Scientist: Which surface of the target does this binder cover?

Colleague: A helical patch on 2-oxo-4-hydroxy-4-carboxy-5-ureidoimidazoline decarboxylase, mixing hydrophobic and charged side chains. The 91-residue minibinder meets it with its first two helices. All structures and binding changes here are computed, not measured in a lab.

Scientist: The target sequence is MDQALFVTEFGGVYEHSQWIAEGAFELELGPTHDNAAGVHNALTRVFRSASAAQRLGVLQAHPDLAGKLAAAGRLTKESTAEQAGAGLDMLTDEERATFNSLNAAYTQKFGFPFIIAVKDNTKASILEAFHRRIKNDRETEFDEACRQVERIAELRLIDRFAS

The starting binder, our first baseline, is NLEELMEEAALRFLAIMAAARSEGASPSLITGYIIIFVIFIDFIEEGEELDKEELREEFKEFGMENISDEDFDKAWKLYKKEVEKYYAALQ

Backbone model:
């Protein structure tokens, strides 16, 4: 697999941050690019090695929570019962707008969107996470947001390698 | 237990905010209710009930010192109602 193909395949795993996939390719991954864990480890190494300013740029480019919840709702309508158990497929327009307001309040305080892996959460646990995280200092919360971006990247890779 | 109470409160506040929004609540009031959610969960965890003046001071710490008296009074009433509900559940 050459660099152009690797970046085409994995460059979108981190939102608008194809430089992460470019850096991971330069690590000469060998067998590690054959599975989700190997690619994830390489992308994570590049992301964690980046400057704070580069990592902040990744957070700021991340899609907002309301958009992710709307997409999850549409997919869950036609998906298995396991996804329906999270309760995110049954959000009203008003509930989604409320999550957008939570994101706006969070972004006003921290300067980046509220990032959380929705596949790991329910509407209640998202609010519980918001309560815990809104009280963090900026440095602690920056680290938490980065961990959520890494987790989202992991989930995206798992989906791409699913077979 | 405490985890169940926090989950129930989170779901209840989501419904409260969604209903307020559908009834035409201002963005300022919705933000006020978000602040009440955070403060109420702190109350469940730590047991410290705020009076009205203390609550207004907390709103300043969240950057909401320009909230209207009308919207703040609605947020205060929500806080007191939820605190009373919590105490009633303990009996």
């Amino acid at each position: 697999m050459d660099q152009a193909l690797f970046v085409t395949e994995f460059g979108g795993v981190y939102e608008h941050s194809q430089w992460i996939a470019e850096g991971a390719f330069e690590l000469e991954l060998g067998p590690t690019h054959d599975n989700a864990a190997g690619v994830h480890n390489a992308l994570t190494r590049v992301f964690r090695s980046a400057s704070a300013a580069q990592r902040l740029g990744v957070l700021q480019a991340h899609p907002d929570l309301a958009g992710k919840l709307a997409a999850a709702g549409r997919l869950t309508k036609e998906s298995t019962a396991e996804q329906a158990g999270a309760g995110l497929d049954m959000l009203t327009d008003e509930e989604r707008a409320t999550f957008n307001s939570l994101n706006a309040a969070y972004t006003q305080k921290f300067g980046f969107p509220f990032i959380i892996a929705v596949k790991d959460n329910t509407k209640a646990s998202i609010l519980e996470a918001f309560h815990r995280r809104i009280k963090n200092d900026r440095e602690t919360e920056f680290d938490e947001a980065c961990r959520q971006v890494e987790r989202i990247a992991e989930l995206r890779l798992i989906d791409r390698f699913a077979s | 237990n405490l985890e169940e109470l926090m989950e129930e409160a989170a779901l209840r506040f989501l419904a409260i905010m969604a209903a307020a929004r559908s009834e035409g609540a201002s963005p300022s009031l919705i933000t006020g209710y978000i602040i009440i959610f955070v403060i109420f969960i702190d109350f469940i965890e730590e047991g410290e009930e705020l009076d009205k003046e203390e609550l207004r001071e907390e709103f300043k710490e969240f950057g909401m010192e320009n909230i209207s008296d009308e919207d703040f009074d609605k947020a205060w009433k929500l806080y007191k109602k939820e605190v009373e509900k919590y105490y009633a559940a303990l009996q």

Binder L11, in helix 1, rests against target K123 and A124. Does L11N weaken or strengthen the association?

Colleague: It is predicted to weaken it, and the mutant has no reliable pose. A polar amide probably suits alanine and lysine's hydrocarbon stem less well than leucine does.

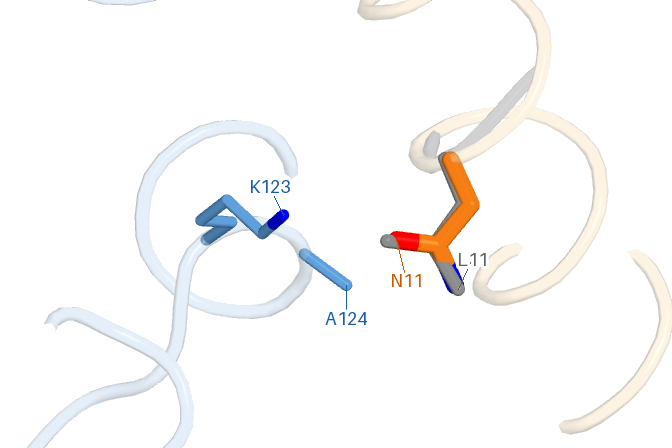
L11N beside target K123 and A124, with the old side chain gray, the new one orange and target residues blue. These views use one predicted model apiece and draw its polar contacts as dashes; the text counts only contacts that most of the models share.

Scientist: Binder S22, on the same helix, touches target E94. Does S22H make the association less stable?

Colleague: No, predicted stability is about the same. Histidine also touches E94, and its extra bulk seems to add little.

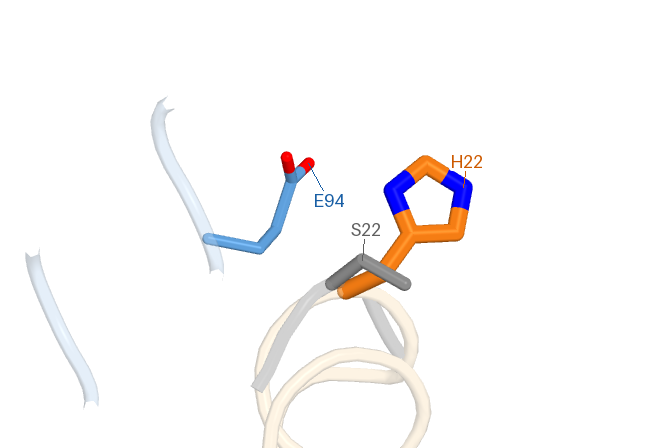
S22H beside target E94.

Scientist: Binder L14, in helix 1, nestles among target E95, T98, F99, K123 and L127. Tighter or looser after L14I?

Colleague: Much looser in the prediction, with no dependable placement. Isoleucine is just as hydrophobic but branches nearer the backbone, so this pocket probably selects for shape.

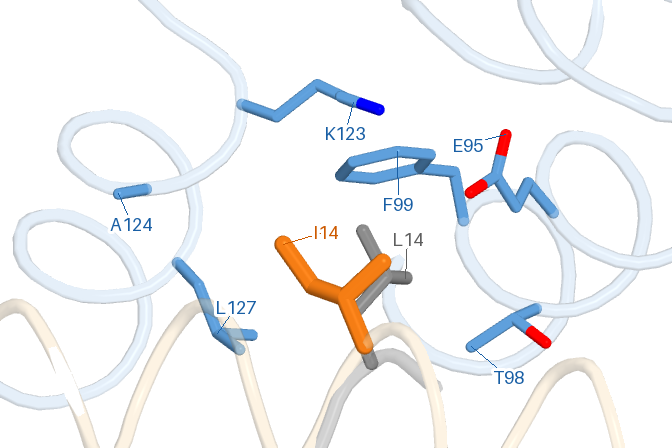
L14I amid target E95, T98, F99, K123, A124 and L127.

Scientist: One turn along, binder A18 lies against target E94 and E95. Does A18S improve binding?

Colleague: Yes, a large predicted improvement, and it becomes the baseline. Serine keeps the E94 contact and hydrogen-bonds to target T98. That bond likely outweighs the contacts lost with E95, between binder A10 and target A124, and between binder V38 and target F130.

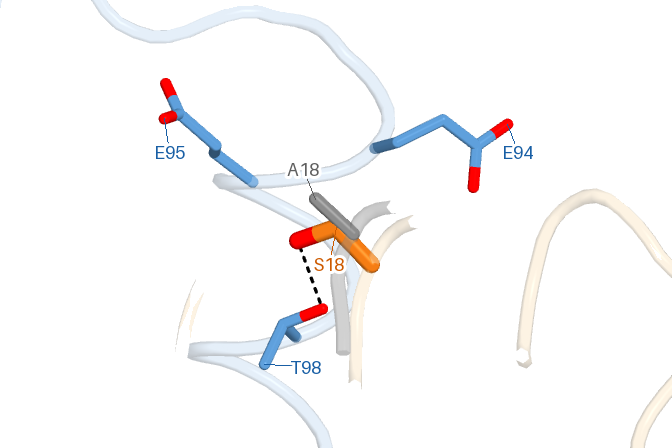
A18S with target E94, E95 and T98.

Scientist: Its neighbor, binder M17, leans on target T98. Does M17L weaken or strengthen the association?

Colleague: It weakens it greatly in the model, leaving the pose uncertain. Perhaps methionine's flexible, unbranched chain fits where leucine's fork cannot.

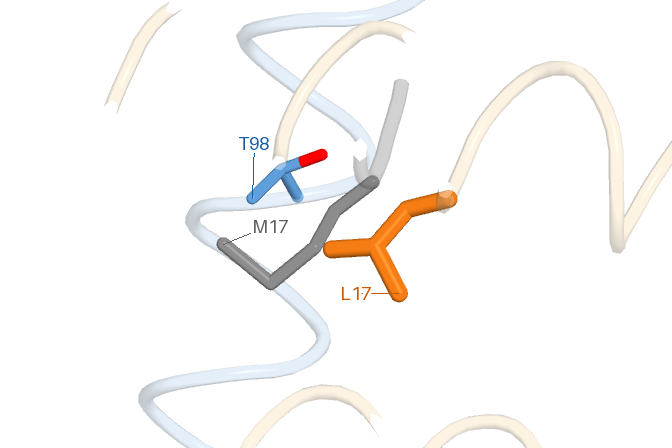
M17L beside target T98.

Scientist: Binder S18 now touches target E94 and hydrogen-bonds to T98. Does S18M make the association less stable?

Colleague: Yes, it is predicted to be less stable. Methionine contacts E94 and E95, but the hydrogen bond goes, and binder L14 loses touch with E95. This position appears to favor a small hydroxyl group over hydrophobic bulk.

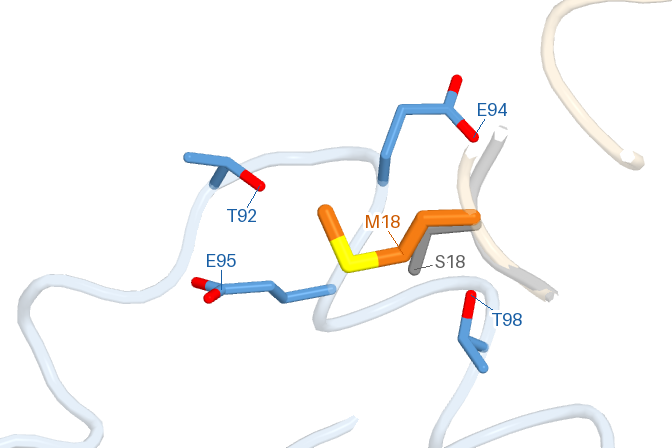
S18M with target T92, E94, E95 and T98.

Scientist: Early in helix 1, binder E7 touches target A124. Tighter or looser after E7D?

Colleague: Neither, really, as modelled. Aspartate keeps that contact and gains a hydrogen bond involving backbone with target E128, but also sits near E128's negative charge. The effects may cancel.

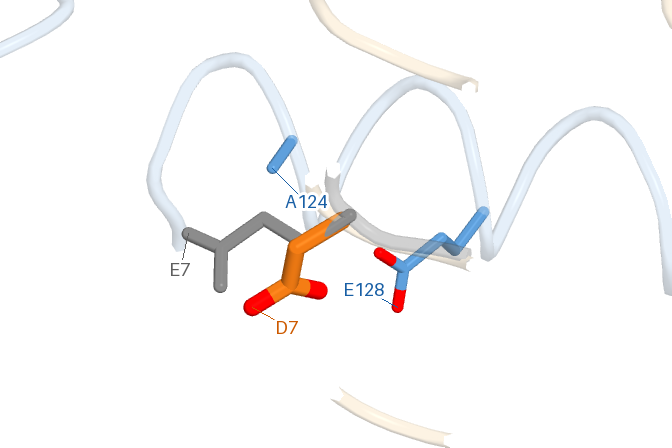
E7D with target A124 and E128.

Scientist: Binder R21, in helix 1, contacts target A97 and hydrogen-bonds to S101. Is R21I an improvement?

Colleague: Yes, predicted binding improves, and the baseline becomes A18S+R21I. Isoleucine gives up the hydrogen bond but covers both A97 and T98. Their methyl groups probably prefer a compact hydrophobic partner to a long charged one.

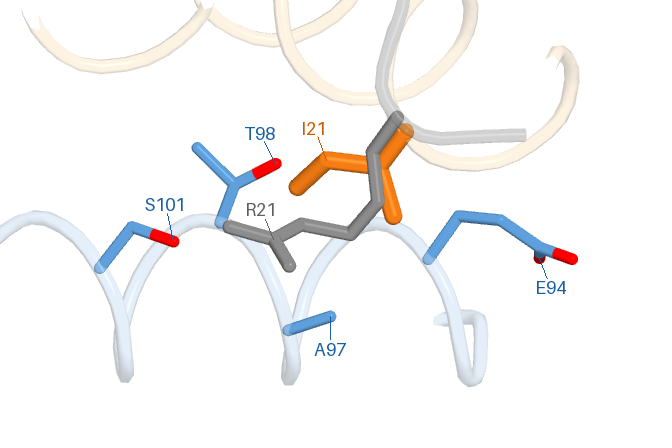
R21I with target E94, A97, T98 and S101.

Scientist: On this baseline, binder M17 still rests on target T98. Does M17L weaken or strengthen the association here?

Colleague: It again weakens the predicted association greatly. This time leucine does sit against T98, so the contacts don't explain the drop, but methionine is preferred in both backgrounds.

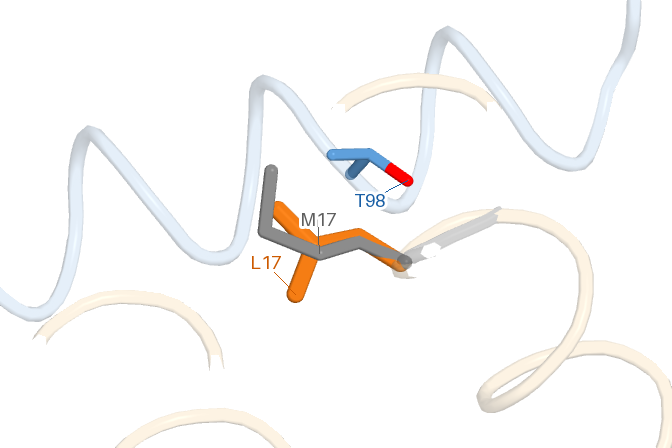
M17L and target T98.

Scientist: Binder I21 covers target A97 and T98. Does I21L make the association less stable?

Colleague: No, computed stability hardly changes, so isoleucine stays. Leucine covers the same residues, although binder D42 loses its close packing with target K135. Hydrophobic character seems to matter more here than branching.

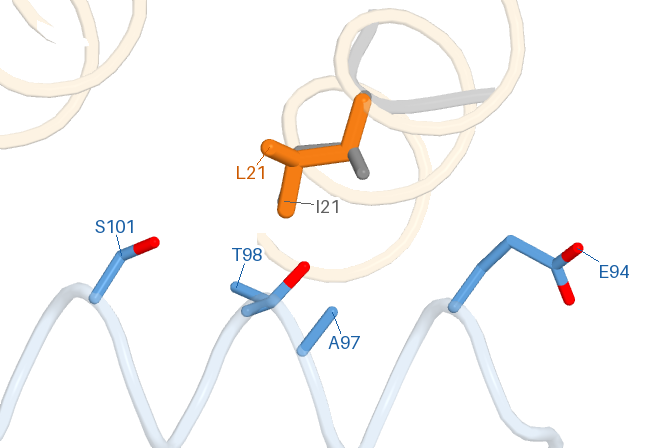
I21L with target E94, A97, T98 and S101.

Scientist: In helix 2, binder I41 sits against target H131. Tighter or looser after I41H?

Colleague: Much looser, the model suggests. The new histidine still touches H131, so contacts alone give no explanation. A flat, polar ring may be a poor substitute for isoleucine's hydrophobic bulk.

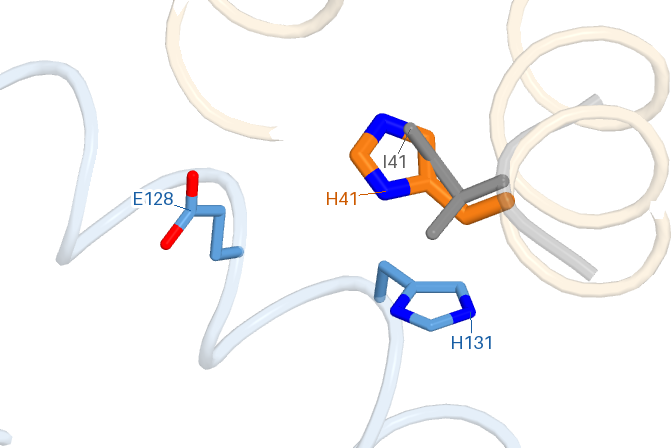
I41H with target E128 and H131.

Scientist: Further along, binder E45 only grazes target H131. Does E45H improve binding?

Colleague: No, predicted binding is neither better nor worse. Histidine finds no lasting target contact, and binder D42 packs less closely with target K135. Position 45 is probably too peripheral to matter much.

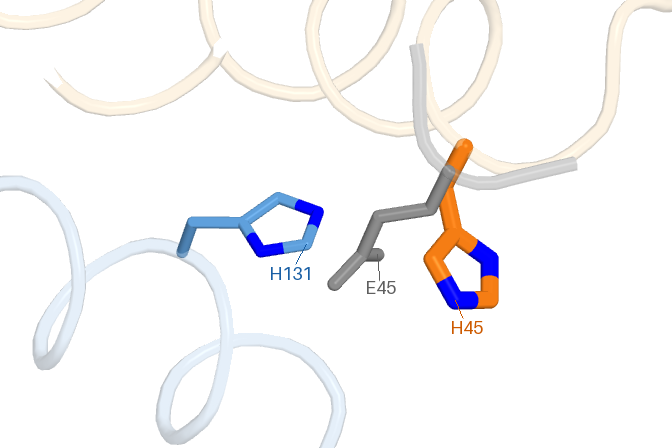
E45H near target H131.

Scientist: Binder D42, in helix 2, hydrogen-bonds to target H131 and lies against K135, forming a salt bridge with it. Does D42Y weaken or strengthen the association?

Colleague: It is expected to weaken it sharply, and no trustworthy pose emerges. Tyrosine is bulky and uncharged, so it presumably cannot replace that ion pair.

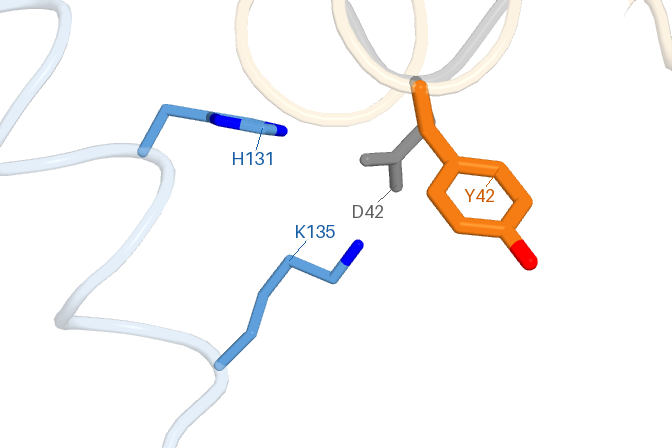
D42Y laid onto the earlier design's pose, with target H131 and K135.

Scientist: Does D42H, replacing the same partner of H131 and K135, make the association less stable?

Colleague: Yes, far less stable in the prediction, again without a clear pose. Histidine can hydrogen-bond, but offers the lysine no negative charge, which may be the problem.

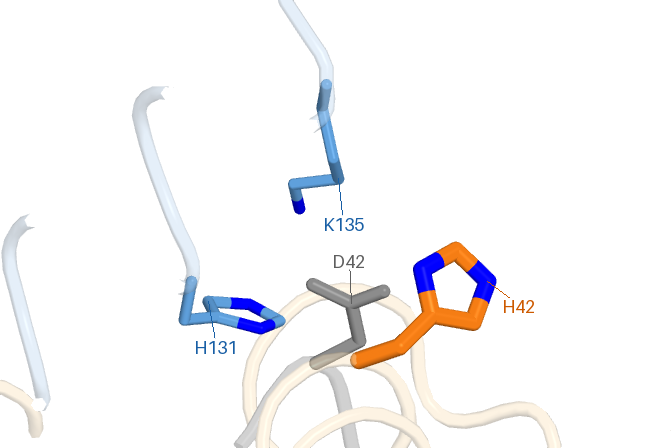
D42H with target H131 and K135.

Scientist: Binder I34, also in helix 2, fits against target S101, L102 and F130. Tighter or looser after I34M?

Colleague: Predicted binding is much looser. Methionine keeps L102 and F130 but trades S101 for A105. The longer, more flexible chain probably fills this spot less snugly.

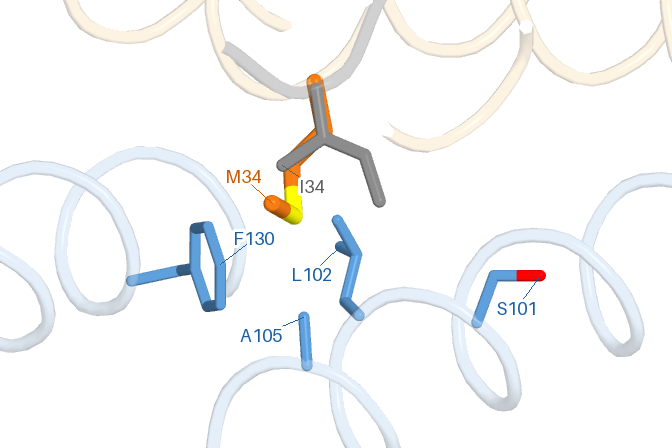
I34M with target S101, L102, A105 and F130.

Scientist: What about D42N, at the binder aspartate that pairs with target H131 and K135? Is that an improvement?

Colleague: No, a large predicted regression, with the pose unresolved. Asparagine is nearly aspartate's shape but neutral. Together with tyrosine and histidine, that points to charge as the key feature.

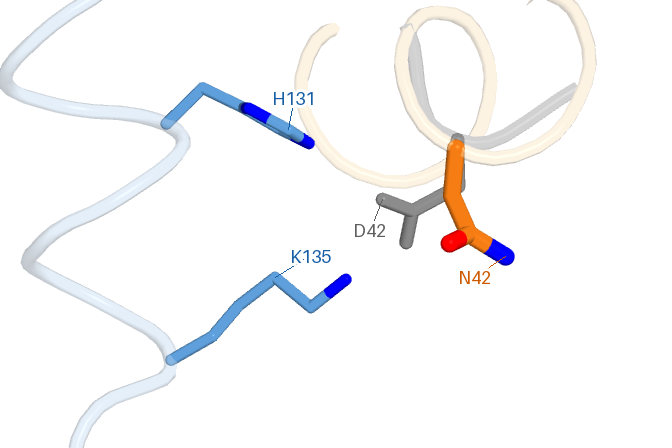
D42N laid onto the earlier design's pose, with target H131 and K135.

Scientist: Which design comes out best overall?

Colleague: A18S+R21I, which is predicted to bind far better than the start, with a confidently modelled interface. Its sequence is NLEELMEEAALRFLAIMSAAISEGASPSLITGYIIIFVIFIDFIEEGEELDKEELREEFKEFGMENISDEDFDKAWKLYKKEVEKYYAALQ

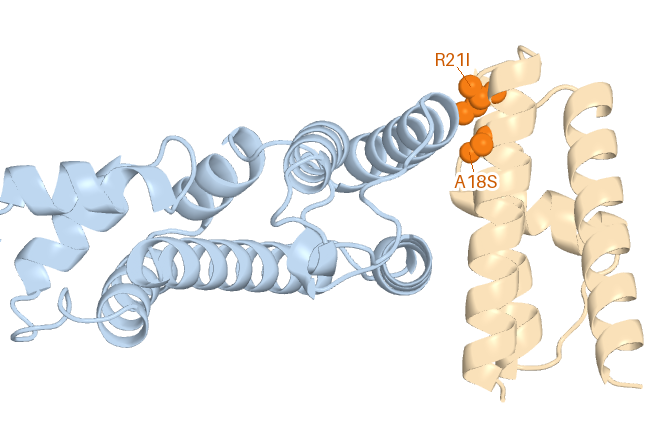
The final complex, with the target pale blue, the binder pale orange and side chains that differ from the start as orange spheres.

Scientist: So what does this target want from a binder?

Colleague: On helix 1, the predictions favor leucine at 11 against target K123 and A124, leucine at 14 in the pocket by F99 and L127, and methionine at 17 on T98. They favor serine at 18, which hydrogen-bonds to T98 and, in the final model, to E94's backbone. Position 21 does best with isoleucine or leucine over A97 and T98.

On helix 2, they favor isoleucine at 34 against target L102 and F130, isoleucine at 41 against H131, and a negatively charged aspartate at 42 for H131 and K135. Binder A10, F37 and V38 also line the interface but are untested, while 7, 22 and 45 tolerate the edits tried.

The predictions argue against polar replacements at 11 and 41, bulk at 18, losing the charge at 42, and assuming that one hydrophobic side chain can stand in for another at 14, 17 or 34.